Side-chain replacements in a nanobody directed at a DUF2288 protein

The target is a DUF2288 domain-containing protein from Geobacteraceae.

Target sequence: MSAIKEELATKIDSTDWLSLRAHLERGGVIIVDPMLDLAEVGAAVANDEVKTVERWLLSGLLSKPSAEQIQAWDAESGKSFLCLIVSPYVLAQEERPVKG

Starting nanobody, numbered sequentially along the chain: QVQLVESGGGLVQAGGSLRLSCAASGSITSDNPMGWYRQAPGKQRDFLAVIITETDPGYADSVKGRFTISRDNAKNTAYLQMNSLKVEDTAVYYCAATREEELFTVYWGQGTQVTVSS

Computed backbone of the complex, before any changes:
Amino acid sequence: MSAIKEELATKIDSTDWLSLRAHLERGGVIIVDPMLDLAEVGAAVANDEVKTVERWLLSGLLSKPSAEQIQAWDAESGKSFLCLIVSPYVLAQEERPVKG
Amino acid sequence: QVQLVESGGGLVQAGGSLRLSCAASGSITSDNPMGWYRQAPGKQRDFLAVIITETDPGYADSVKGRFTISRDNAKNTAYLQMNSLKVEDTAVYYCAATREEELFTVYWGQGTQVTVSS
């Protein structure tokens, strides 16, 4: 129940793009739209809530990194993500500074 | 084997309507979500609509109220009814689907051209 989401929330960590990029070779990096709650997505994946994940995926709220995104992030200094590992996947959400 | 075949595209005057169809075959069944995207030249592919079940649609804000997604499970076919078309709707329209066995994989059709003339 909510215990899985709460546990996963404690495991969210900030990670720079270079560290995240190293996981791309395994194909397990999933980009999570900023409008979604990363822990909630993690819980849905961990609980095998397939229909929920499919709706997010087809709505474009979950995606694999595109070549254009990778190129842009490679060029960006200090790019960071909130990351949550739900094996074998790494769920990553772009970090947007509130104060910019 | 996943096959998605779009049809129903063509030339239509602004203000007109068009209905697109996407016939699914192979391992895509009535239990798998289907959706529609479009891509204009030089633009990235944009989400339009998704349907999980015959009664559970979702839409992008840009097309809400003008486009309706529906599904005929007996024919394993998704539809996109497009009303009040604008020149800006000119694009290649793609059908998409997922399968529960291949989480995070999106299957795409070949696309169908829609051209809206003023």

All structures and binding outcomes described here are computational predictions, not measured results.

The first candidate carries P33Q in CDR1, where the binder's Pro33 lies against Glu54 and Leu58 of the target. It is expected to be a much weaker binder than the starting design, which remains the current lead. The calculation cannot place it on the target with confidence. Proline offers a compact nonpolar ring and restrains the backbone, and a flexible, polar glutamine probably supplies neither service.

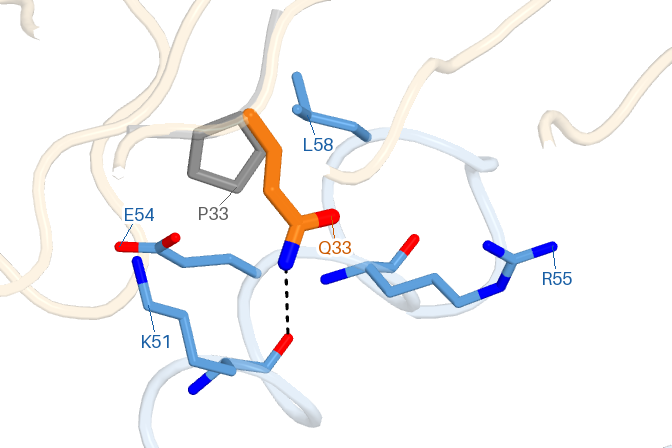
P33Q near target Lys51, Glu54, Arg55 and Leu58, with the old side chain in gray, the new one in orange and target residues in blue. Each close-up shows one of several predicted models, with close polar atoms joined by dashes; a bond that most other predictions lack is treated as absent in the text.

The next candidate, P33M+M34T, replaces the same proline and its neighbor Met34, which only grazes target Leu58. The calculation strongly disfavors the pair, and no reliable binding mode emerges. Methionine is nonpolar, so hydrophobic character alone may be insufficient at position 33, although the second replacement prevents a firm conclusion.

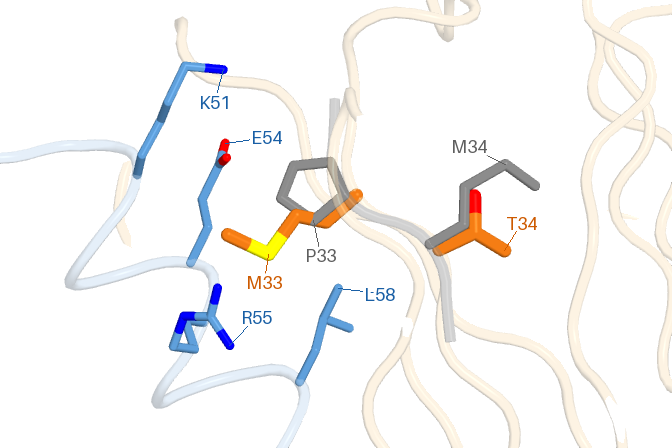
P33M+M34T beside target Lys51, Glu54, Arg55 and Leu58.

N32K+V50N+I52D+F104V reaches all three CDRs. The binder's Asn32 brushes target Lys51 and Glu54, while its Val50 rests on Leu58, its Ile52 on Arg55, and its Phe104 on Ile30, Val53 and Tyr89. This is a far poorer predicted binder, with no well-defined complex. Two nonpolar contact residues become polar and an aromatic ring gives way to a small branch, so lost packing is a plausible cause, though no single replacement can be blamed.

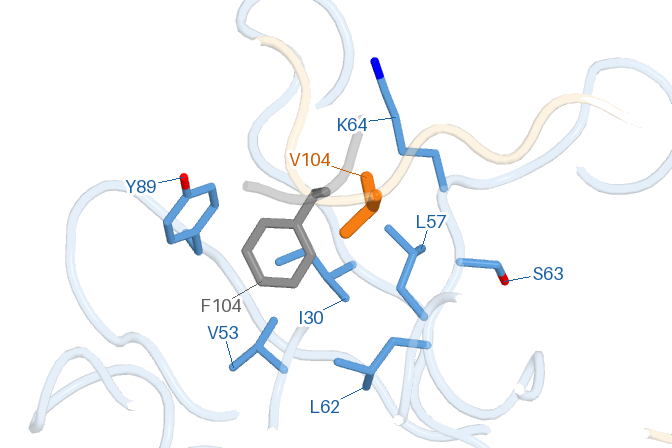
F104V among target residues including Ile30, Val53, Leu57 and Tyr89.

A96I+L103K alters CDR3, where Ala96 scarcely reaches target Leu58 and Leu103 lies against target Val53. The combination is expected to enhance affinity and becomes the current lead. Ile96 now packs against Leu58, and Lys103 forms a salt bridge with target Asp48 while resting on Tyr89. The binder's Val106 also gains contact with Leu58, whereas Thr98 leaves target Leu57 and Glu100 loses a backbone hydrogen bond to target Glu54. Both replacements make chemical sense: isoleucine extends toward a nonpolar partner, and lysine has both a hydrocarbon stem for an aromatic ring and a charged tip for a carboxylate. Their shares of the gain cannot be separated.

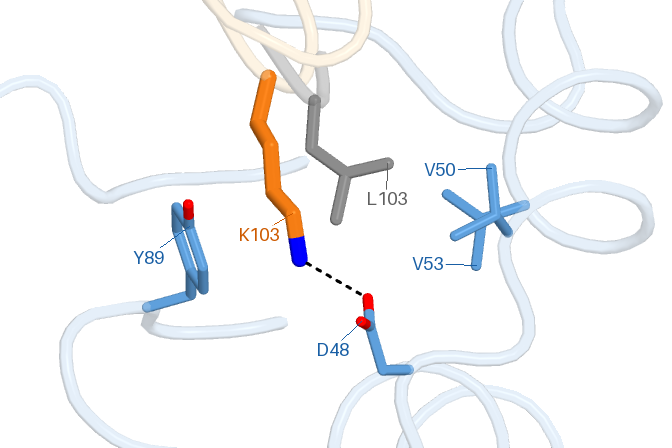
L103K with target Asp48, Val50, Val53 and Tyr89.

In P33N+T98G+E100D+F104V, four contact residues change. Pro33 and Thr98 both lie on target Glu54 and Leu58, Glu100 on target Val50, and Phe104 on Ile30, Val53 and Tyr89. The candidate is strongly disfavored by the calculation, and its position on the target is uncertain. All three CDR3 replacements shorten or remove a side chain, which probably strips away packing surface just as the proline's restraint is lost.

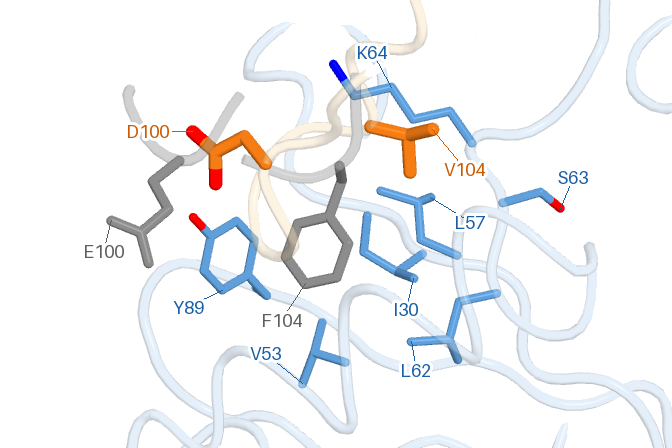
F104V and E100D, overlaid on the earlier design's pose, with target residues including Ile30, Val53 and Tyr89.

E102N exchanges a CDR3 glutamate that has no lasting contact with the target for a shorter, neutral amide. It is expected to reduce affinity sharply, and no dependable complex is found. The contacts do not explain this result. An effect on loop shape or overall charge is possible but unproven.

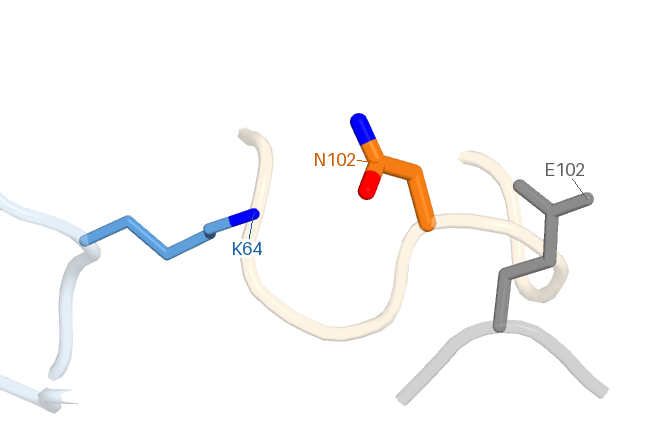
E102N with target Lys64.

P33R puts a long, positive side chain in place of the proline that meets target Glu54 and Leu58. The result is a much poorer predicted binder that cannot be confidently positioned. Although arginine could in principle pair with Glu54, it is disfavored here as glutamine is, which suggests that the site depends on proline's small size or rigidity.

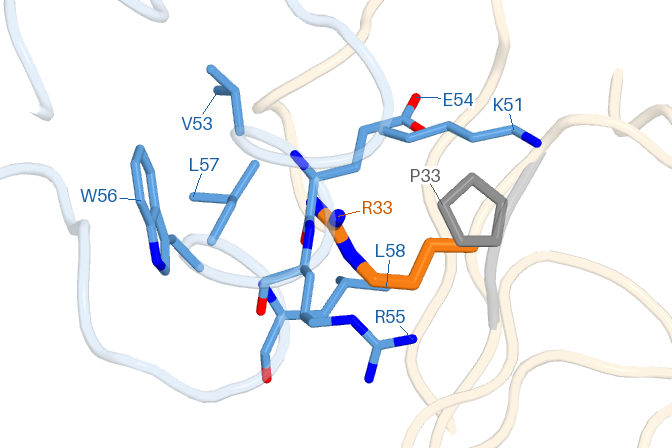
P33R, overlaid on the earlier design's pose, with target residues including Lys51, Glu54, Arg55 and Leu58.

N32D+I96A+K103L+T105V restores the starting residues at 96 and 103 and changes two peripheral ones. In the current lead, Ile96 touches target Leu58, Lys103 engages Asp48 and Tyr89, Thr105 skims Leu57 and Lys64, and Asn32 has no steady partner. The calculation disfavors this candidate by a wide margin and settles on no binding mode. Giving up the Ile96 and Lys103 contacts probably matters, but the starting design has a modelled interface without them, so N32D or T105V may add to the damage.

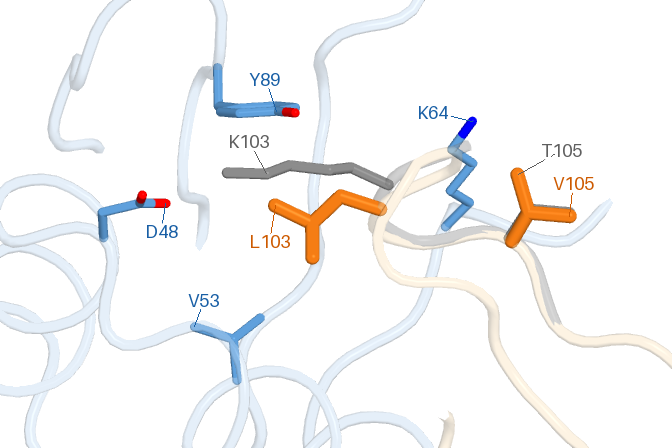
K103L and T105V with target Asp48, Val53, Lys64 and Tyr89.

I52P replaces the CDR2 isoleucine that lies along target Lys51 and Arg55. This candidate is expected to be a far weaker binder. Pro52 makes no persistent contact, and the binder's Asp56 loses its salt bridge to Arg55. Lysine and arginine have nonpolar stems that isoleucine can cover. Proline probably lacks the reach to do so, and it may also distort the loop that presents Asp56.

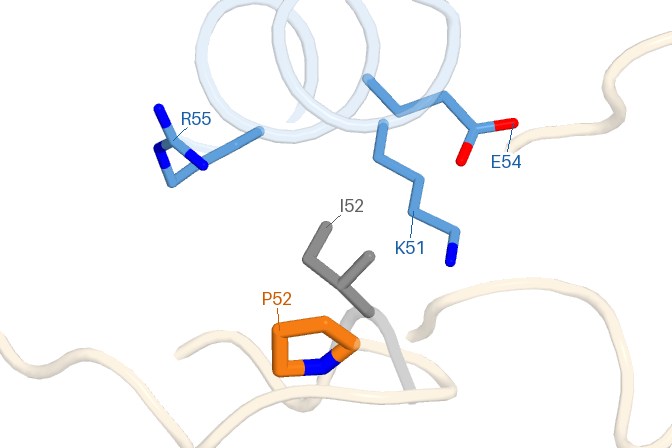
I52P near target Lys51, Glu54 and Arg55.

V50F+I52Y+G58L+F104D enlarges three CDR2 residues and puts a charge into CDR3. Beforehand, the binder's Val50 touches target Leu58, Ile52 touches Lys51 and Arg55, Gly58 lies at the fringe of Arg55, and Phe104 covers Ile30, Val53 and Tyr89. A large reduction in affinity is expected, and the complex is poorly defined. The bulkier residues may crowd the target helix, and aspartate is ill suited to the largely nonpolar patch under Phe104. Either could account for the outcome.

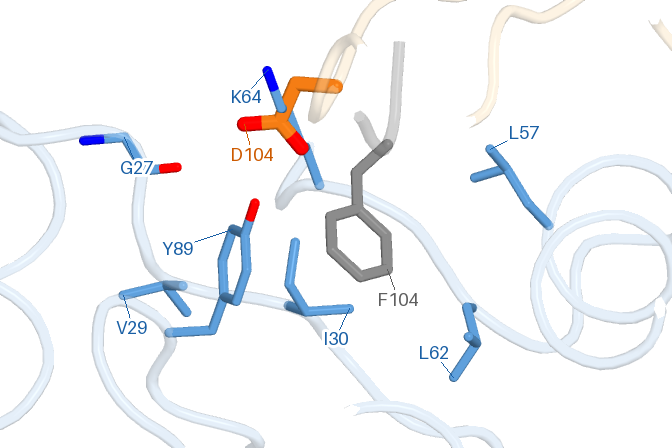
F104D, overlaid on the earlier design's pose, with target residues including Ile30, Leu57, Leu62 and Tyr89.

T98M lengthens the CDR3 residue that sits against target Glu54 and Leu58. The calculation heavily disfavors it and yields no trustworthy placement. Threonine is short, branched and able to form hydrogen bonds, as it does with Glu54 in the starting design. The site probably has little room for methionine, and the earlier candidate with glycine here is consistent with a need for a close fit.

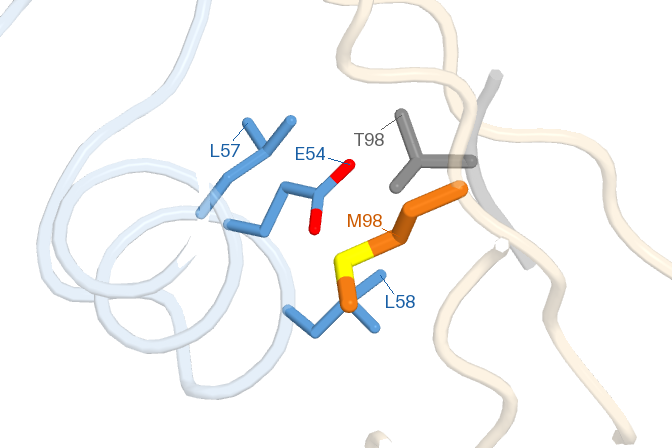
T98M, overlaid on the earlier design's pose, with target Glu54, Leu57 and Leu58.

E54P+G58D+R99I+V106I changes two residues each in CDR2 and CDR3. The binder's Glu54 and Arg99 have no regular target contact, its Gly58 only grazes target Arg55, and its Val106 lies on Leu57 and Leu58. This candidate is a better predicted binder and takes over as the current lead. Asp58 packs against Arg55 and forms a salt bridge with it, Ile106 keeps both leucine contacts, and Pro54 and Ile99 stay clear of the target. The added charge pair is the most visible explanation, but a fuller fit at 106 or altered loop conformations could also contribute.

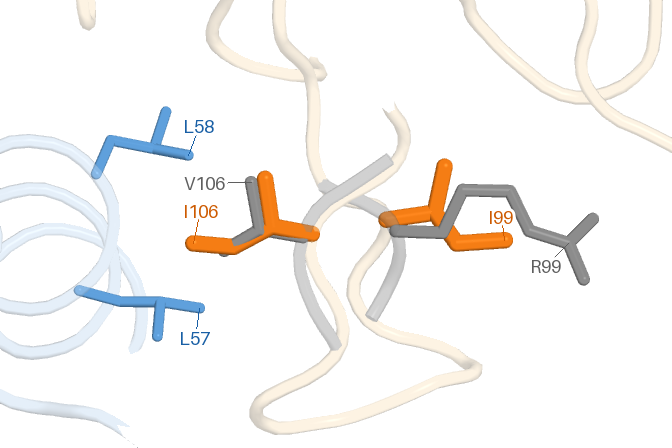
V106I and R99I with target Leu57 and Leu58.

D58G+I96A returns two binder positions to their starting residues, replacing the aspartate paired with target Arg55 and the isoleucine on target Leu58. It is expected to be a weaker binder than the current lead. Gly58 and Ala96 hardly reach those partners, and Thr98 trades its contact with target Glu54 for one with Leu57. The salt bridge and the added nonpolar packing therefore appear useful, at least when taken together.

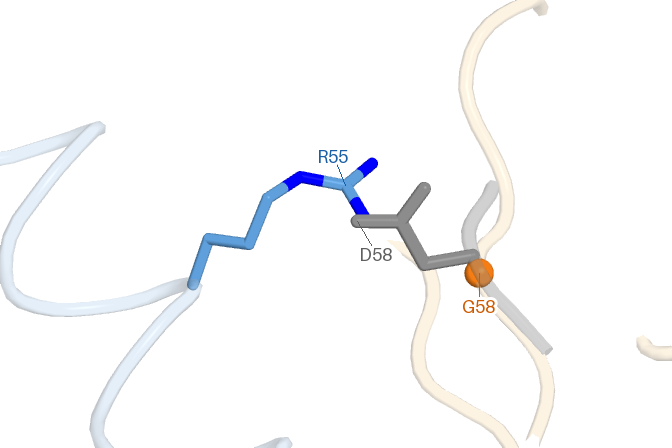
D58G with target Arg55.

P33E+I52T+T53Y+D58H acts on the binder residues facing the charged stretch of the target helix. Pro33 meets target Glu54 and Leu58, Ile52 meets Lys51, Glu54 and Arg55, Thr53 brushes Lys51, and Asp58 pairs with Arg55. Predicted binding is far poorer, with no convincing arrangement of the two chains. Glutamate at 33 would bring like charges together near Glu54, threonine offers less nonpolar surface than isoleucine, and histidine lacks the negative charge that suits Arg55. Several of these effects may combine.

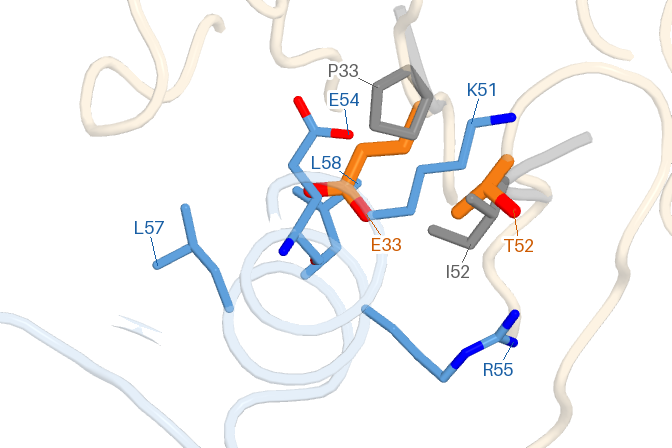
P33E and I52T, overlaid on the earlier design's pose, with target residues including Lys51, Glu54, Arg55 and Leu58.

P57M replaces a CDR2 proline that makes no sustained contact with the target. The candidate is favored by the calculation and becomes the current lead. Met57 makes no sustained contact either, so the interface offers no direct explanation. Position 57 lies between the binder's Asp56 and Asp58, and a freer backbone might help them meet target Arg55, but this is conjecture.

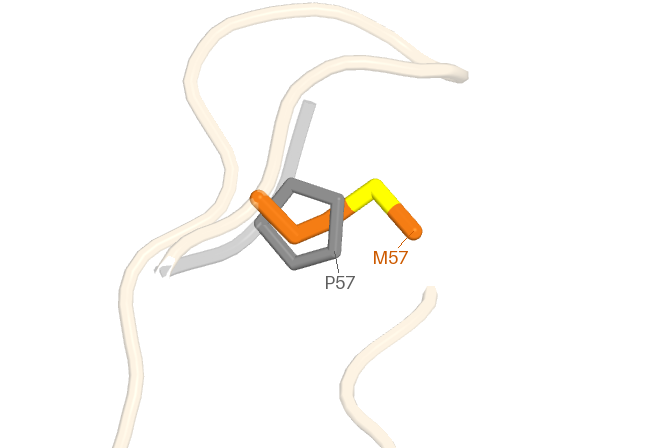
P57M, with no target residue near enough to be drawn.

In N32D+P33E+I52K+I106P, the binder residues replaced are Asn32, at the edge of target Lys51; Pro33, on Glu54 and Leu58; Ile52, on Lys51 and Arg55; and Ile106, on Leu57 and Leu58. The set is expected to reduce affinity greatly, and the calculation finds no secure placement. Both Glu33 and Lys52 would face target residues of their own charge, while proline at 106 could disturb the backbone and the leucine contacts. The individual costs are unresolved.

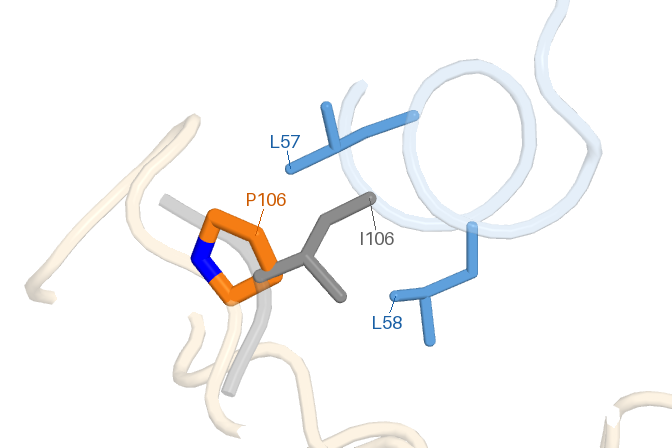
I106P, overlaid on the earlier design's pose, with target Leu57 and Leu58.

D58G+I99R+K103L+I106V restores four starting residues. In the current lead, Asp58 pairs with target Arg55, Ile99 just reaches target Glu54, Lys103 engages Asp48 and Tyr89, and Ile106 covers Leu57 and Leu58. The candidate is a poorer predicted binder and is not kept. Gly58 barely meets Arg55 and Leu103 settles back on Val53, while Arg99 and Val106 keep their predecessors' contacts. The binder's Tyr37 gains packing on Leu58, and Glu100 is no longer close to the like charge of Asp48. These benefits apparently do not offset the loss of two salt bridges.

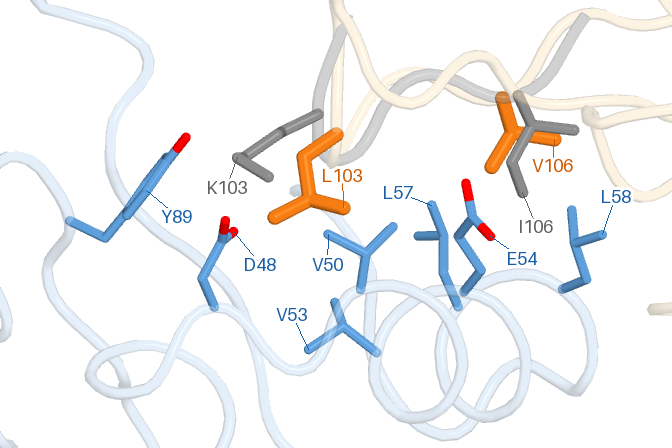
K103L and I106V with target residues including Asp48, Val53, Leu57, Leu58 and Tyr89.

The best design overall carries E54P+P57M+G58D+A96I+R99I+L103K+V106I. It is expected to be a much stronger binder than the starting nanobody, and its interface is modelled with confidence.

Final sequence: QVQLVESGGGLVQAGGSLRLSCAASGSITSDNPMGWYRQAPGKQRDFLAVIITPTDMDYADSVKGRFTISRDNAKNTAYLQMNSLKVEDTAVYYCIATIEEEKFTIYWGQGTQVTVSS

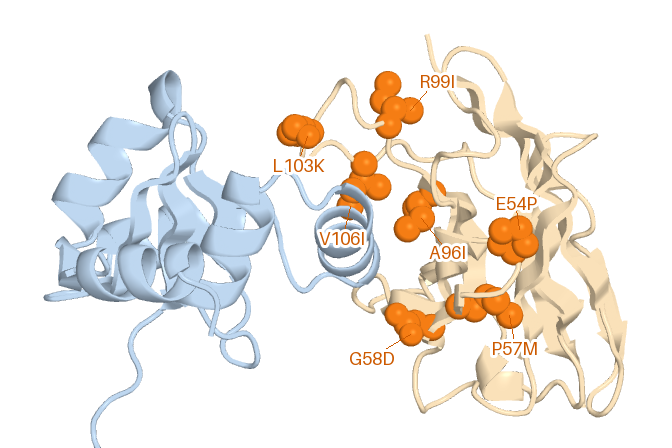
The final complex, with the target in pale blue, the binder in pale orange and side chains that differ from the start as orange spheres.

The predictions favor a binder that surrounds target Leu58 with closely fitting, mostly nonpolar side chains. Pro33, Val50, Ile96, Thr98, Ile106 and the framework residue Phe47 all pack against it, and framework Tyr37 forms a hydrogen bond to its backbone. Nearby, the favored designs keep aromatic Phe104 over target Ile30, Val53 and Tyr89, and Ile52 along Lys51 and Arg55. Complementary charges border this core, with the binder's Asp56 and Asp58 facing Arg55 and its Lys103 facing Asp48. Asp31 adds a backbone hydrogen bond to target Lys51, while Glu100 packs on target Val50 despite lying near the like charge of Asp48.

The calculations argue against replacing Pro33, lengthening Thr98, putting proline at 52 or exchanging Glu102 for asparagine. Shrinking or charging position 104 and giving up the salt bridges at 58 and 103 are also disfavored, though only as parts of combined replacements. Residues without steady target contacts still need attention, since methionine at 57 and glutamate at 102 are both favored over the alternative examined.